The target was the flagellar protein FlgN from a Bacillota bacterium.

Target sequence: MLWQQLEQALAAEVELLGRTVDLAERKQRALTTNRVAELEALLPEEEQLASELQALEFELTGIASQLAGKIGVRTLEEVINSPACPRPAALGQLFEQMVIRLASLQQLNGQNRLLIEQALQFIDYSLRVIVSSPEDPAYDAEGRTSQKAKPRLLDRKL

Starting binder: MEELIEKNEEEYKRMKPFFKSLMRYVKENKGNNEFPPEGIKLAYLLYKLYKRDFKISKIILRSALR

Co-folded model of the target and the binder:
């Protein structure tokens, strides 16, 4: 029963990670093409997936910890590779897919956060220049001319 | 892996004051007609998306340690 619960939770995790990767790819496309309406649509979808992912990760961690304790190992990988595993090929494949999708998602989220940071820095610069009177910005709140505050990152609108 | 968790937390800590500073600047200039509301809305949207990416990354990194 605990092994069956592990397999079911792991399969659900793999599927959910796949949906999350797809959403991260949509987000990246929307960020790089400035599709504000698509970014707005992504907010509730991402919140739902994050909630589902967190609940499932909690469940999976609990099941994996119980099996690891019974077998005398420390990790999910060790649990699946133990002689006690009744379905080593099936669980091994699910674990491998989980690892691949986790790695993809880490990379995509890192790329998306960098794109968001760049966009936010551009917006911050633009707003401060407009409000600080761009024609004569000799003394902004930072005590320097805004001509020197023009970020190279925000000028990379290619 | 623990290094990636630390880097993820440091990134969030760095960006949070930046957003707070931007929102404070917006509030202090609320009556300024030169202040474009579309840029403010986009900044708010991007910050929400950033927070969600951080939350998901935190879950992912903890999962990888298991």
């Amino acid at each position: 029963m605990l092994w069956q619960q592990l397999e079911q939770a792991l399969a659900a995790e793999v599927e959910l990670l796949g949906r999350t990767v797809d959403l991260a790819e949509r987000k990246q496309r929307a960020l790089t093409t400035n599709r504000v309406a698509e970014l707005e649509a992504l907010l509730p979808e991402e919140e739902q997936l994050a909630s589902e992912l967190q609940a499932l990760e909690f469940e999976l961690t609990g099941i994996a910890s119980q099996l690891a304790g019974k077998i005398g190992v420390r990790t999910l990988e060790e649990v699946i590779n133990s002689p006690a595993c009744p379905r080593p090929a099936a669980l091994g494949q699910l674990f491998e897919q989980m690892v691949i999708r986790l790695a993809s998602l880490q990379q995509l989220n890192g790329q998306n956060r960098l794109l968001i940071e760049q966009a936010l820095q551009f917006i911050d610069y633009s707003l401060r220049v407009i409000v600080s009177s761009p024609e004569d910005p000799a003394y902004d709140a930072e005590g320097r001319t805004s001509q020197k505050a023009k970020p190279r990152l925000l000028d990379r609108k290619l | 892996m623990e290094e990636l968790i630390e880097k993820n937390e440091e990134e969030y800590k760095r960006m949070k004051p930046f957003f707070k500073s931007l929102m404070r600047y917006v509030k202090e200039n609320k009556g300024n007609n030169e202040f474009p509301p579309e840029g403010i809305k986009l900044a708010y949207l991007l910050y929400k998306l950033y927070k969600r990416d951080f939350k998901i990354s935190k879950i992912i990194l903890r999962s990888a340690l298991r």

Nothing here was measured in an experiment; the structures and the effects on binding are all computational predictions.

## Mutant 1: I60V

The binder mutation I60V appeared to have no effect on predicted binding. Isoleucine 60, on the binder's second helix, rested against the target's L102 and L105, and valine, one carbon smaller, reached the same leucines. Either branched side chain seemed to serve. The starting design remained the parent, meaning the best design so far, from which the next mutant was made.

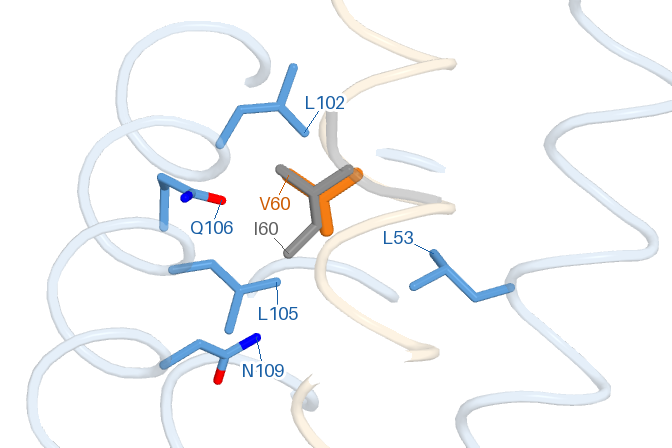
I60V, with the old side chain in gray, the new one in orange, and target residues including L102 and L105 in blue. The close-ups each come from a single predicted structure, whose polar contacts are dashed; the text goes by what most predictions agree on, which may be fewer bonds.

## Mutant 2: D53N

Predicted binding by the D53N mutant surpassed that of the parent. The aspartate, in helix 2, had a salt bridge to the target's K27, but it also sat near the target's negatively charged E46. Asparagine gave up the salt bridge, stayed against target R113, and formed hydrogen bonds with both R113 and target N109. Shedding the repulsion and adding an amide, which can both donate and accept hydrogen bonds, probably outweighed the loss. D53N was carried forward.

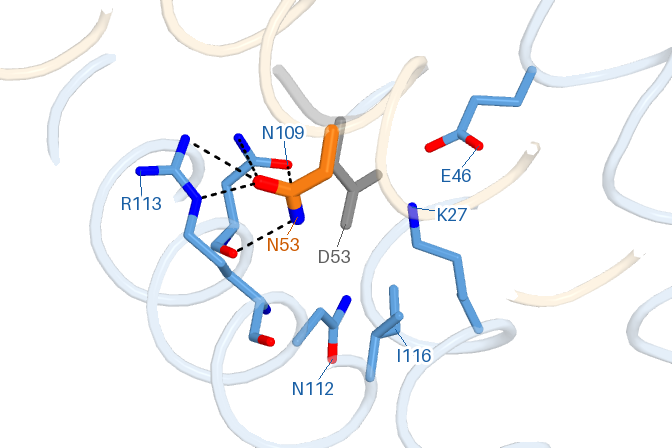
D53N among target residues K27, E46, N109 and R113.

## Mutant 3: K55R+S57T+S63A

If K55R+S57T+S63A were made, the prediction went, binding would probably be improved. Let's take these helix 2 positions in turn. Lysine 55 had only grazed the target's Q54, whereas arginine hydrogen-bonded to it and formed a salt bridge with target E47. Threonine 57 kept serine's hydrogen bond to target R113 and added one to N109, although the binder's N53 lost a bond to that same residue. Alanine 63 gave up a hydrogen bond to target E13 but stayed against L102. We can't divide the credit among them, and all three passed into the new parent.

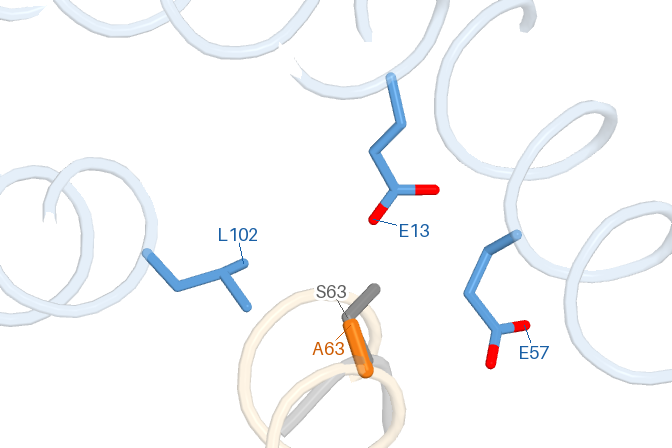
S63A beside target residues E13, E57 and L102.

## Mutant 4: R52E

R52E versus the parent: weaker predicted binding. Arginine 52, in helix 2, had formed salt bridges with the target's E46 and E47 and a hydrogen bond to the backbone of its L43. Glutamate lost those bonds and put a negative charge next to E47. Reversing the charge on this acidic patch was the likely cause, and the mutation was dropped.

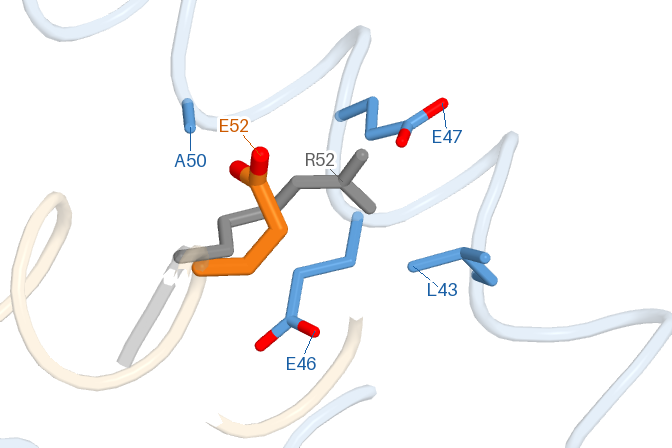
R52E facing target residues L43, E46 and E47.

## Mutant 5: N53G

With N53G introduced, the binder's computed affinity fell. Glycine made only glancing contact with the target, and the hydrogen bonds to target N109 and R113 disappeared. Notice that glycine is just as neutral as asparagine, so the asparagine presumably offered more than an absence of charge. Glycine also tends to loosen a helix. The parent kept N53.

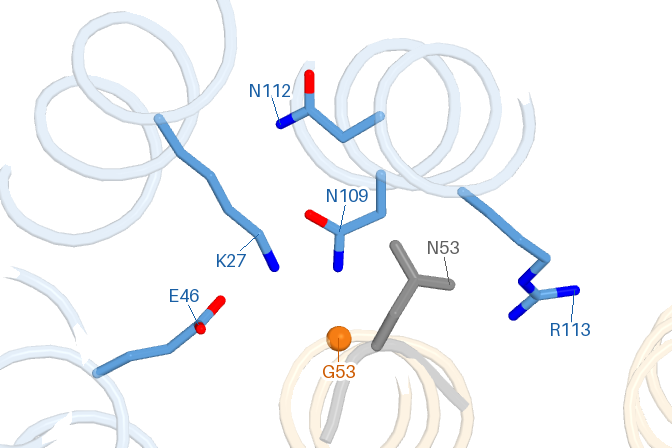
N53G with target residues K27, E46, N109 and R113.

## Mutant 6: A43V

A43V appeared to leave modelled binding where it was. Alanine 43, in helix 2, touched the target's I123, and so did valine. There seemed to be room for the larger side chain, but it found no new partner, and the alanine stayed.

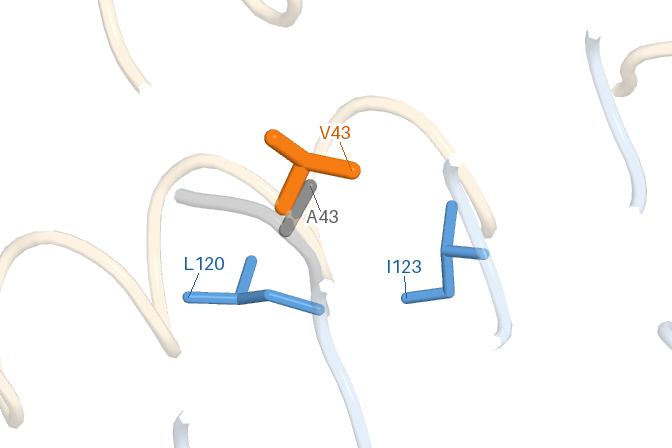
A43V near target residues L120 and I123.

## Mutant 7: N29Y+Y47F+K51E

Computed binding by the N29Y+Y47F+K51E mutant trailed that of the parent. In helix 1, tyrosine 29 lay against the target's I130 and V131, where asparagine had hardly reached. In helix 2, position 47 only brushed target L120 before and after, and position 51 had no lasting target contact either way. Elsewhere, the binder's F19 and L22 came away from L120. The contacts at the mutated sites didn't explain the decline, and the set was discarded.

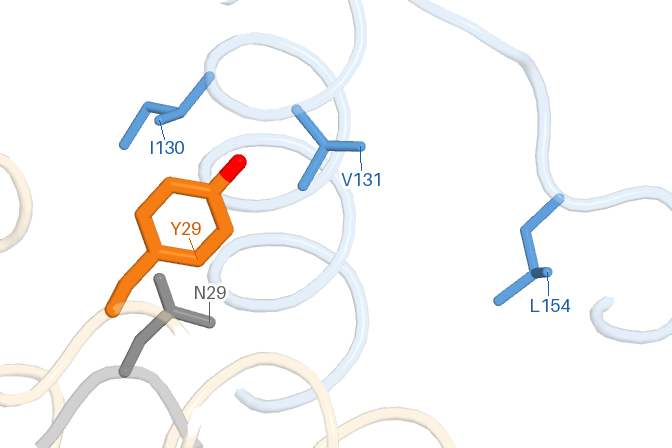
N29Y with target residues I130, V131 and L154.

## Mutant 8: R52K+F54Q+I56K

If R52K+F54Q+I56K were made in helix 2, binding was expected to be compromised. Lysine 52 kept the salt bridge to target E47 but lost arginine's bonds to E46 and the L43 backbone. Glutamine 54 scarcely met target R113, on which phenylalanine had leaned. Lysine 56 traded packing against target E46 and A50 for a salt bridge with E46, close to the target's positive K27. Any of these could have contributed, and none was kept.

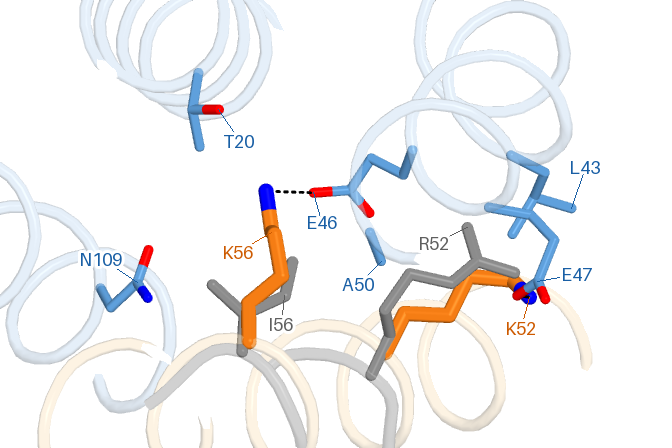
R52K and I56K opposite target residues L43, E46, E47 and A50.

## Mutant 9: Y25A+N29H+I59A

Y25A+N29H+I59A versus the parent: equivalent, by prediction. In helix 1, alanine 25 surrendered most of tyrosine's contact with the target's L127 and V131, but histidine 29 picked up those very residues, perhaps compensating. In helix 2, alanine 59 largely withdrew from target L53, Q54 and E57. So, at least in this combination, both bulky side chains could be spared. The parent stayed as it was.

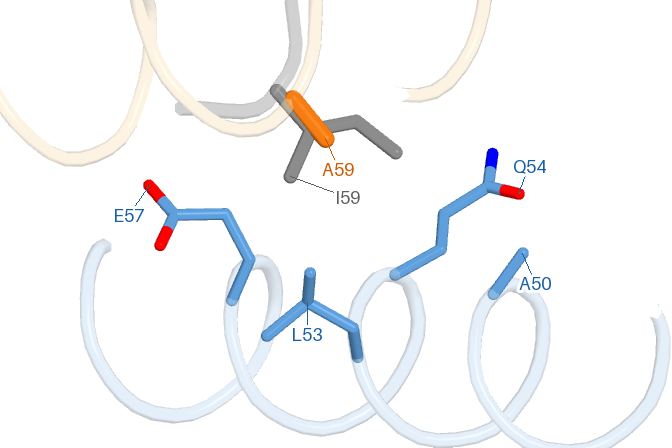
I59A beside target residues L53, Q54 and E57.

## Mutant 10: N32Y+L42M+K48W

With N32Y+L42M+K48W introduced, predicted affinity went down. Tyrosine 32, in the binder's loop, found a new contact with target I130. In helix 2, methionine 42 kept target V36 and reached N34 and L39 but left I123, while tryptophan 48 lay on target L43 as lysine had. The binder's A43 also lost I123. Uncovering that hydrophobic residue may have mattered, though no mutation was tested alone. The set was left behind.

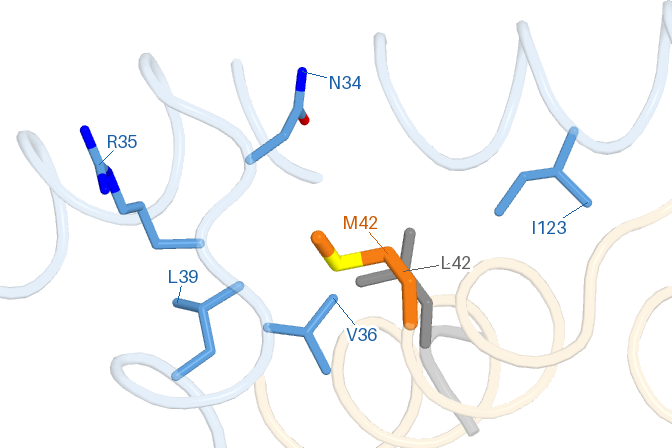
L42M among target residues N34, V36, L39 and I123.

## Mutant 11: L61Y

L61Y appeared to impair predicted binding. Leucine 61, late in helix 2, only skimmed the target's Q106, and tyrosine actually made fuller contact with it. Some packing shifted elsewhere, with the binder's I56 leaving target A50, but the local contacts offered no clear explanation. Leucine was retained.

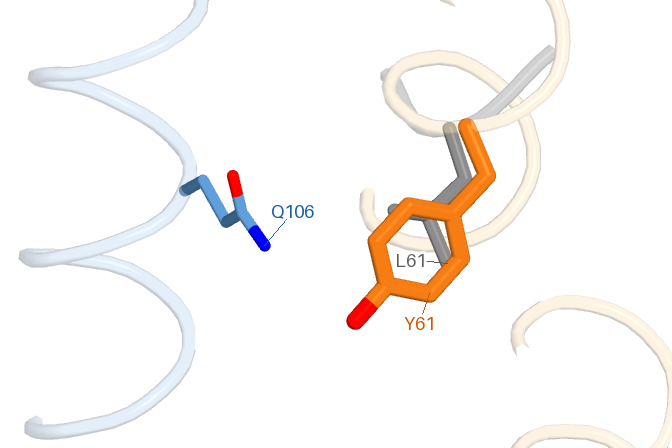
L61Y next to target residue Q106.

## Mutant 12: L46R

Modelled binding by the L46R mutant fell short of the parent's. Leucine 46, in helix 2, nestled against a hydrophobic patch formed by the target's I116, A119 and L120. Arginine gained a hydrogen bond to target N34 but let go of I116. Placing a charge against a nonpolar surface is costly, and the new bond probably couldn't repay it. The parent kept its leucine.

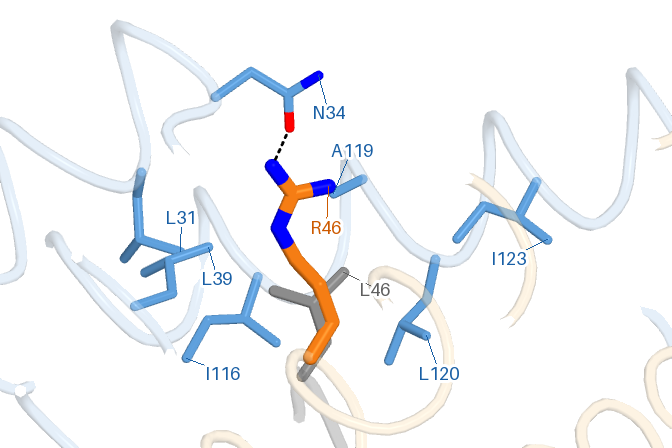
L46R with target residues N34, I116, A119 and L120.

## Mutant 13: L61M

If L61M were made, the calculation suggested, binding would probably suffer. Methionine, like leucine, made only marginal contact with target Q106, so again the contacts told us little. With both replacements at this position faring worse, leucine may have been supporting the binder's own helix, but that is a guess. It stayed in place.

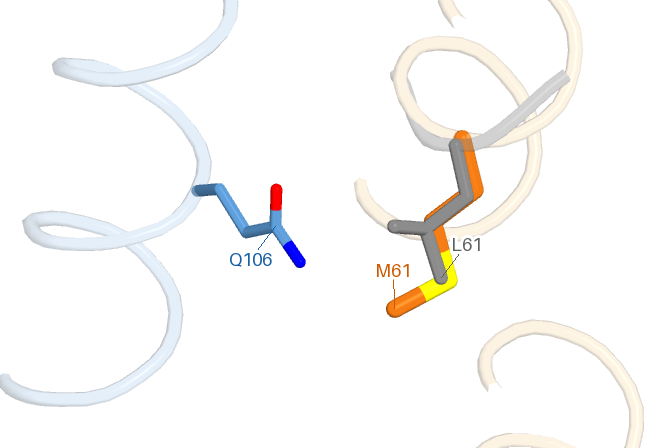
L61M next to target residue Q106.

## Mutant 14: L22H+K41R+F54Y

L22H+K41R+F54Y versus the parent: far weaker predicted binding. Leucine 22 had held helix 1 against the target's L120 and D124, whereas histidine merely grazed L127. In helix 2, arginine 41 preserved the salt bridge to target E40, and tyrosine 54 lost most of phenylalanine's contact with target R113. A polar ring in place of leucine is a plausible suspect, but it wasn't tested alone. None of these went forward.

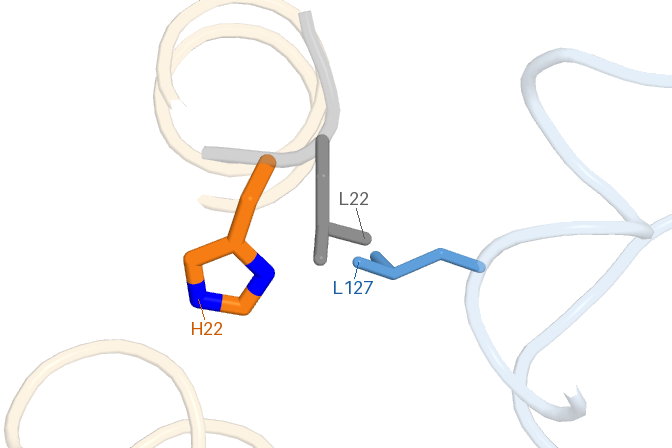
L22H near target residue L127, with the old binder laid onto the new pose.

## Mutant 15: Y50H

With Y50H introduced, modelled affinity dropped. Tyrosine 50, in helix 2, spanned the target's I116, E117 and L120 and hydrogen-bonded to E117. Histidine kept all of that except L120, which the binder's L22 also lost. The smaller, more polar ring seemed to cover this surface less well, and tyrosine was retained.

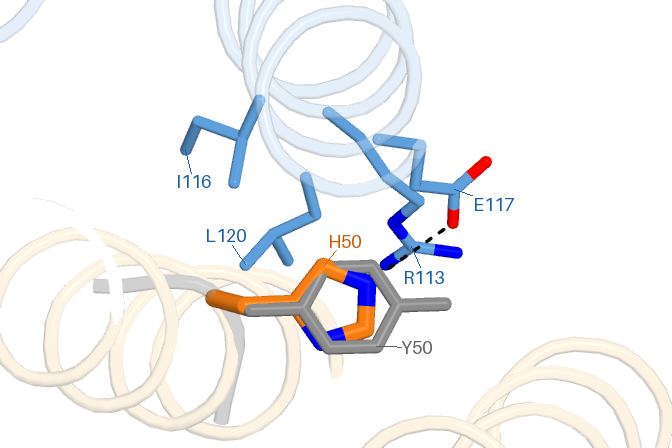
Y50H facing target residues I116, E117 and L120.

## Mutant 16: L49P

L49P appeared to impair predicted binding severely. Leucine 49 had sat against the target's L39 and L43. With proline, the binder could not be placed reliably on the target, so we have no new contacts to examine. Proline lacks the backbone hydrogen that a helix relies on, and it probably disrupted helix 2. The mutation was rejected.

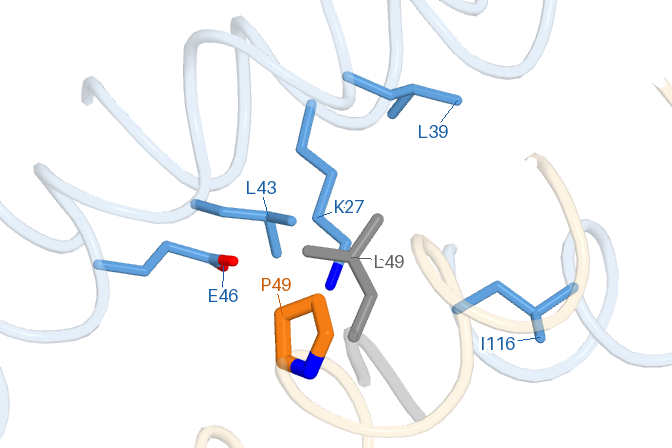
L49P with target residues K27, L39 and L43.

## Mutant 17: L22I+R52P+R62K

Predicted binding by the L22I+R52P+R62K mutant lagged far behind the parent's. Isoleucine 22 kept leucine's contacts with target L120 and D124, and position 62, late in helix 2, still hardly reached target E57. Proline 52 touched target E46 but lost all of arginine's polar bonds, and the binder's R55 lost its salt bridge to target E47. Another proline within the helix was the likeliest cause, although this combination couldn't prove it. The parent was unchanged.

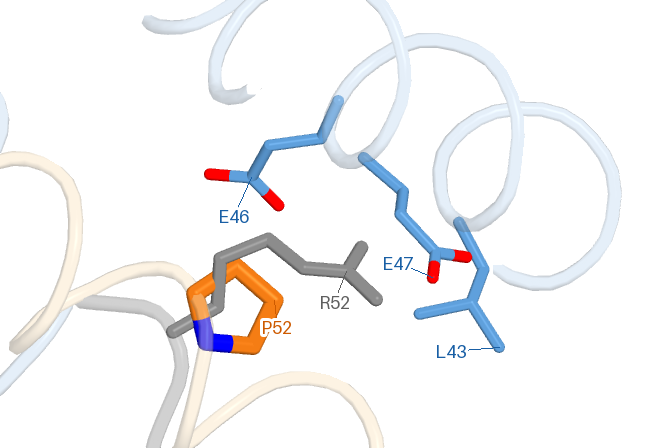
R52P opposite target residues L43, E46 and E47.

## Mutant 18: E34Y

If E34Y were made, binding was expected to be essentially untouched. Glutamate 34, in the binder's loop, leaned on the target's I130, and tyrosine did likewise. This contact seemed indifferent to the choice between an acid and an aromatic ring, and the glutamate stayed.

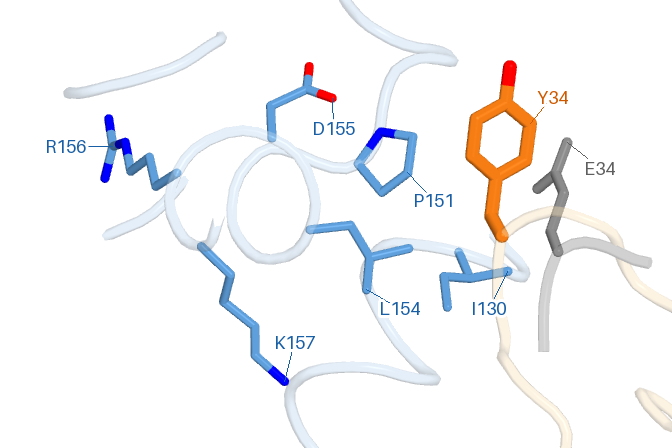
E34Y near target residues I130, P151 and L154.

## Mutant 19: Y50K

Y50K versus the parent: much weaker, as computed. Lysine formed a salt bridge with the target's E117 and still touched I116, but it lost L120 and brought a positive charge close to target R113. The binder shifted on the target, and its L22 came off L120 and D124. Together with Y50H, this suggested that a large ring reaching L120 was worth more here than a charge pair. Y50K was not kept.

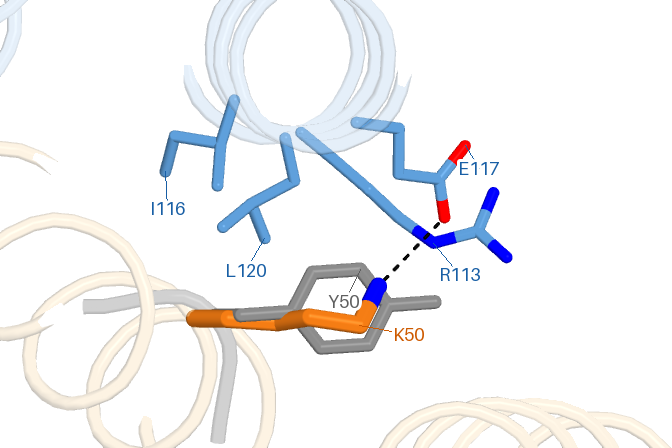
Y50K among target residues R113, I116, E117 and L120.

## What the predictions favored

The best design overall carried D53N+K55R+S57T+S63A, and it was predicted to bind far better than the starting binder.

Final sequence: MEELIEKNEEEYKRMKPFFKSLMRYVKENKGNNEFPPEGIKLAYLLYKLYKRNFRITKIILRAALR

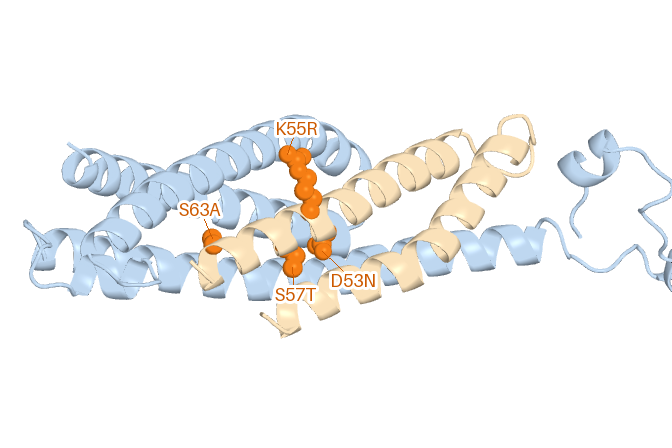
The final complex, with the target in pale blue, the binder in pale orange, and the side chains that differ from the start as orange spheres.

So what did this target want? The predictions favored an unbroken second helix with a hydrophobic face. The binder's L46 and Y50 covered the target's I116 and L120, its L49 met target L39 and L43, and its L42 and A43 met target I123. From helix 1, the binder's F19 and L22 also converged on L120. Leucine did better than arginine at binder position 46, and tyrosine better than histidine or lysine at 50.

Next to that face, the predictions favored well-matched polar side chains: arginine at binder position 52 for the target's acidic E46 and E47, and a neutral asparagine at 53 for the target's N109 and R113. The binder's R55, T57 and A63 were favored as a group, and its L61 was preferred for reasons the contacts didn't reveal. Binder positions 34, 43 and 60 tolerated the replacements tried, as did 25, 29 and 59 when changed together.

The things to avoid, by these predictions, were proline within helix 2, glycine at 53, an acid at 52 or 53, and a positive charge at 46 or 50, even when that charge brought a new hydrogen bond or salt bridge.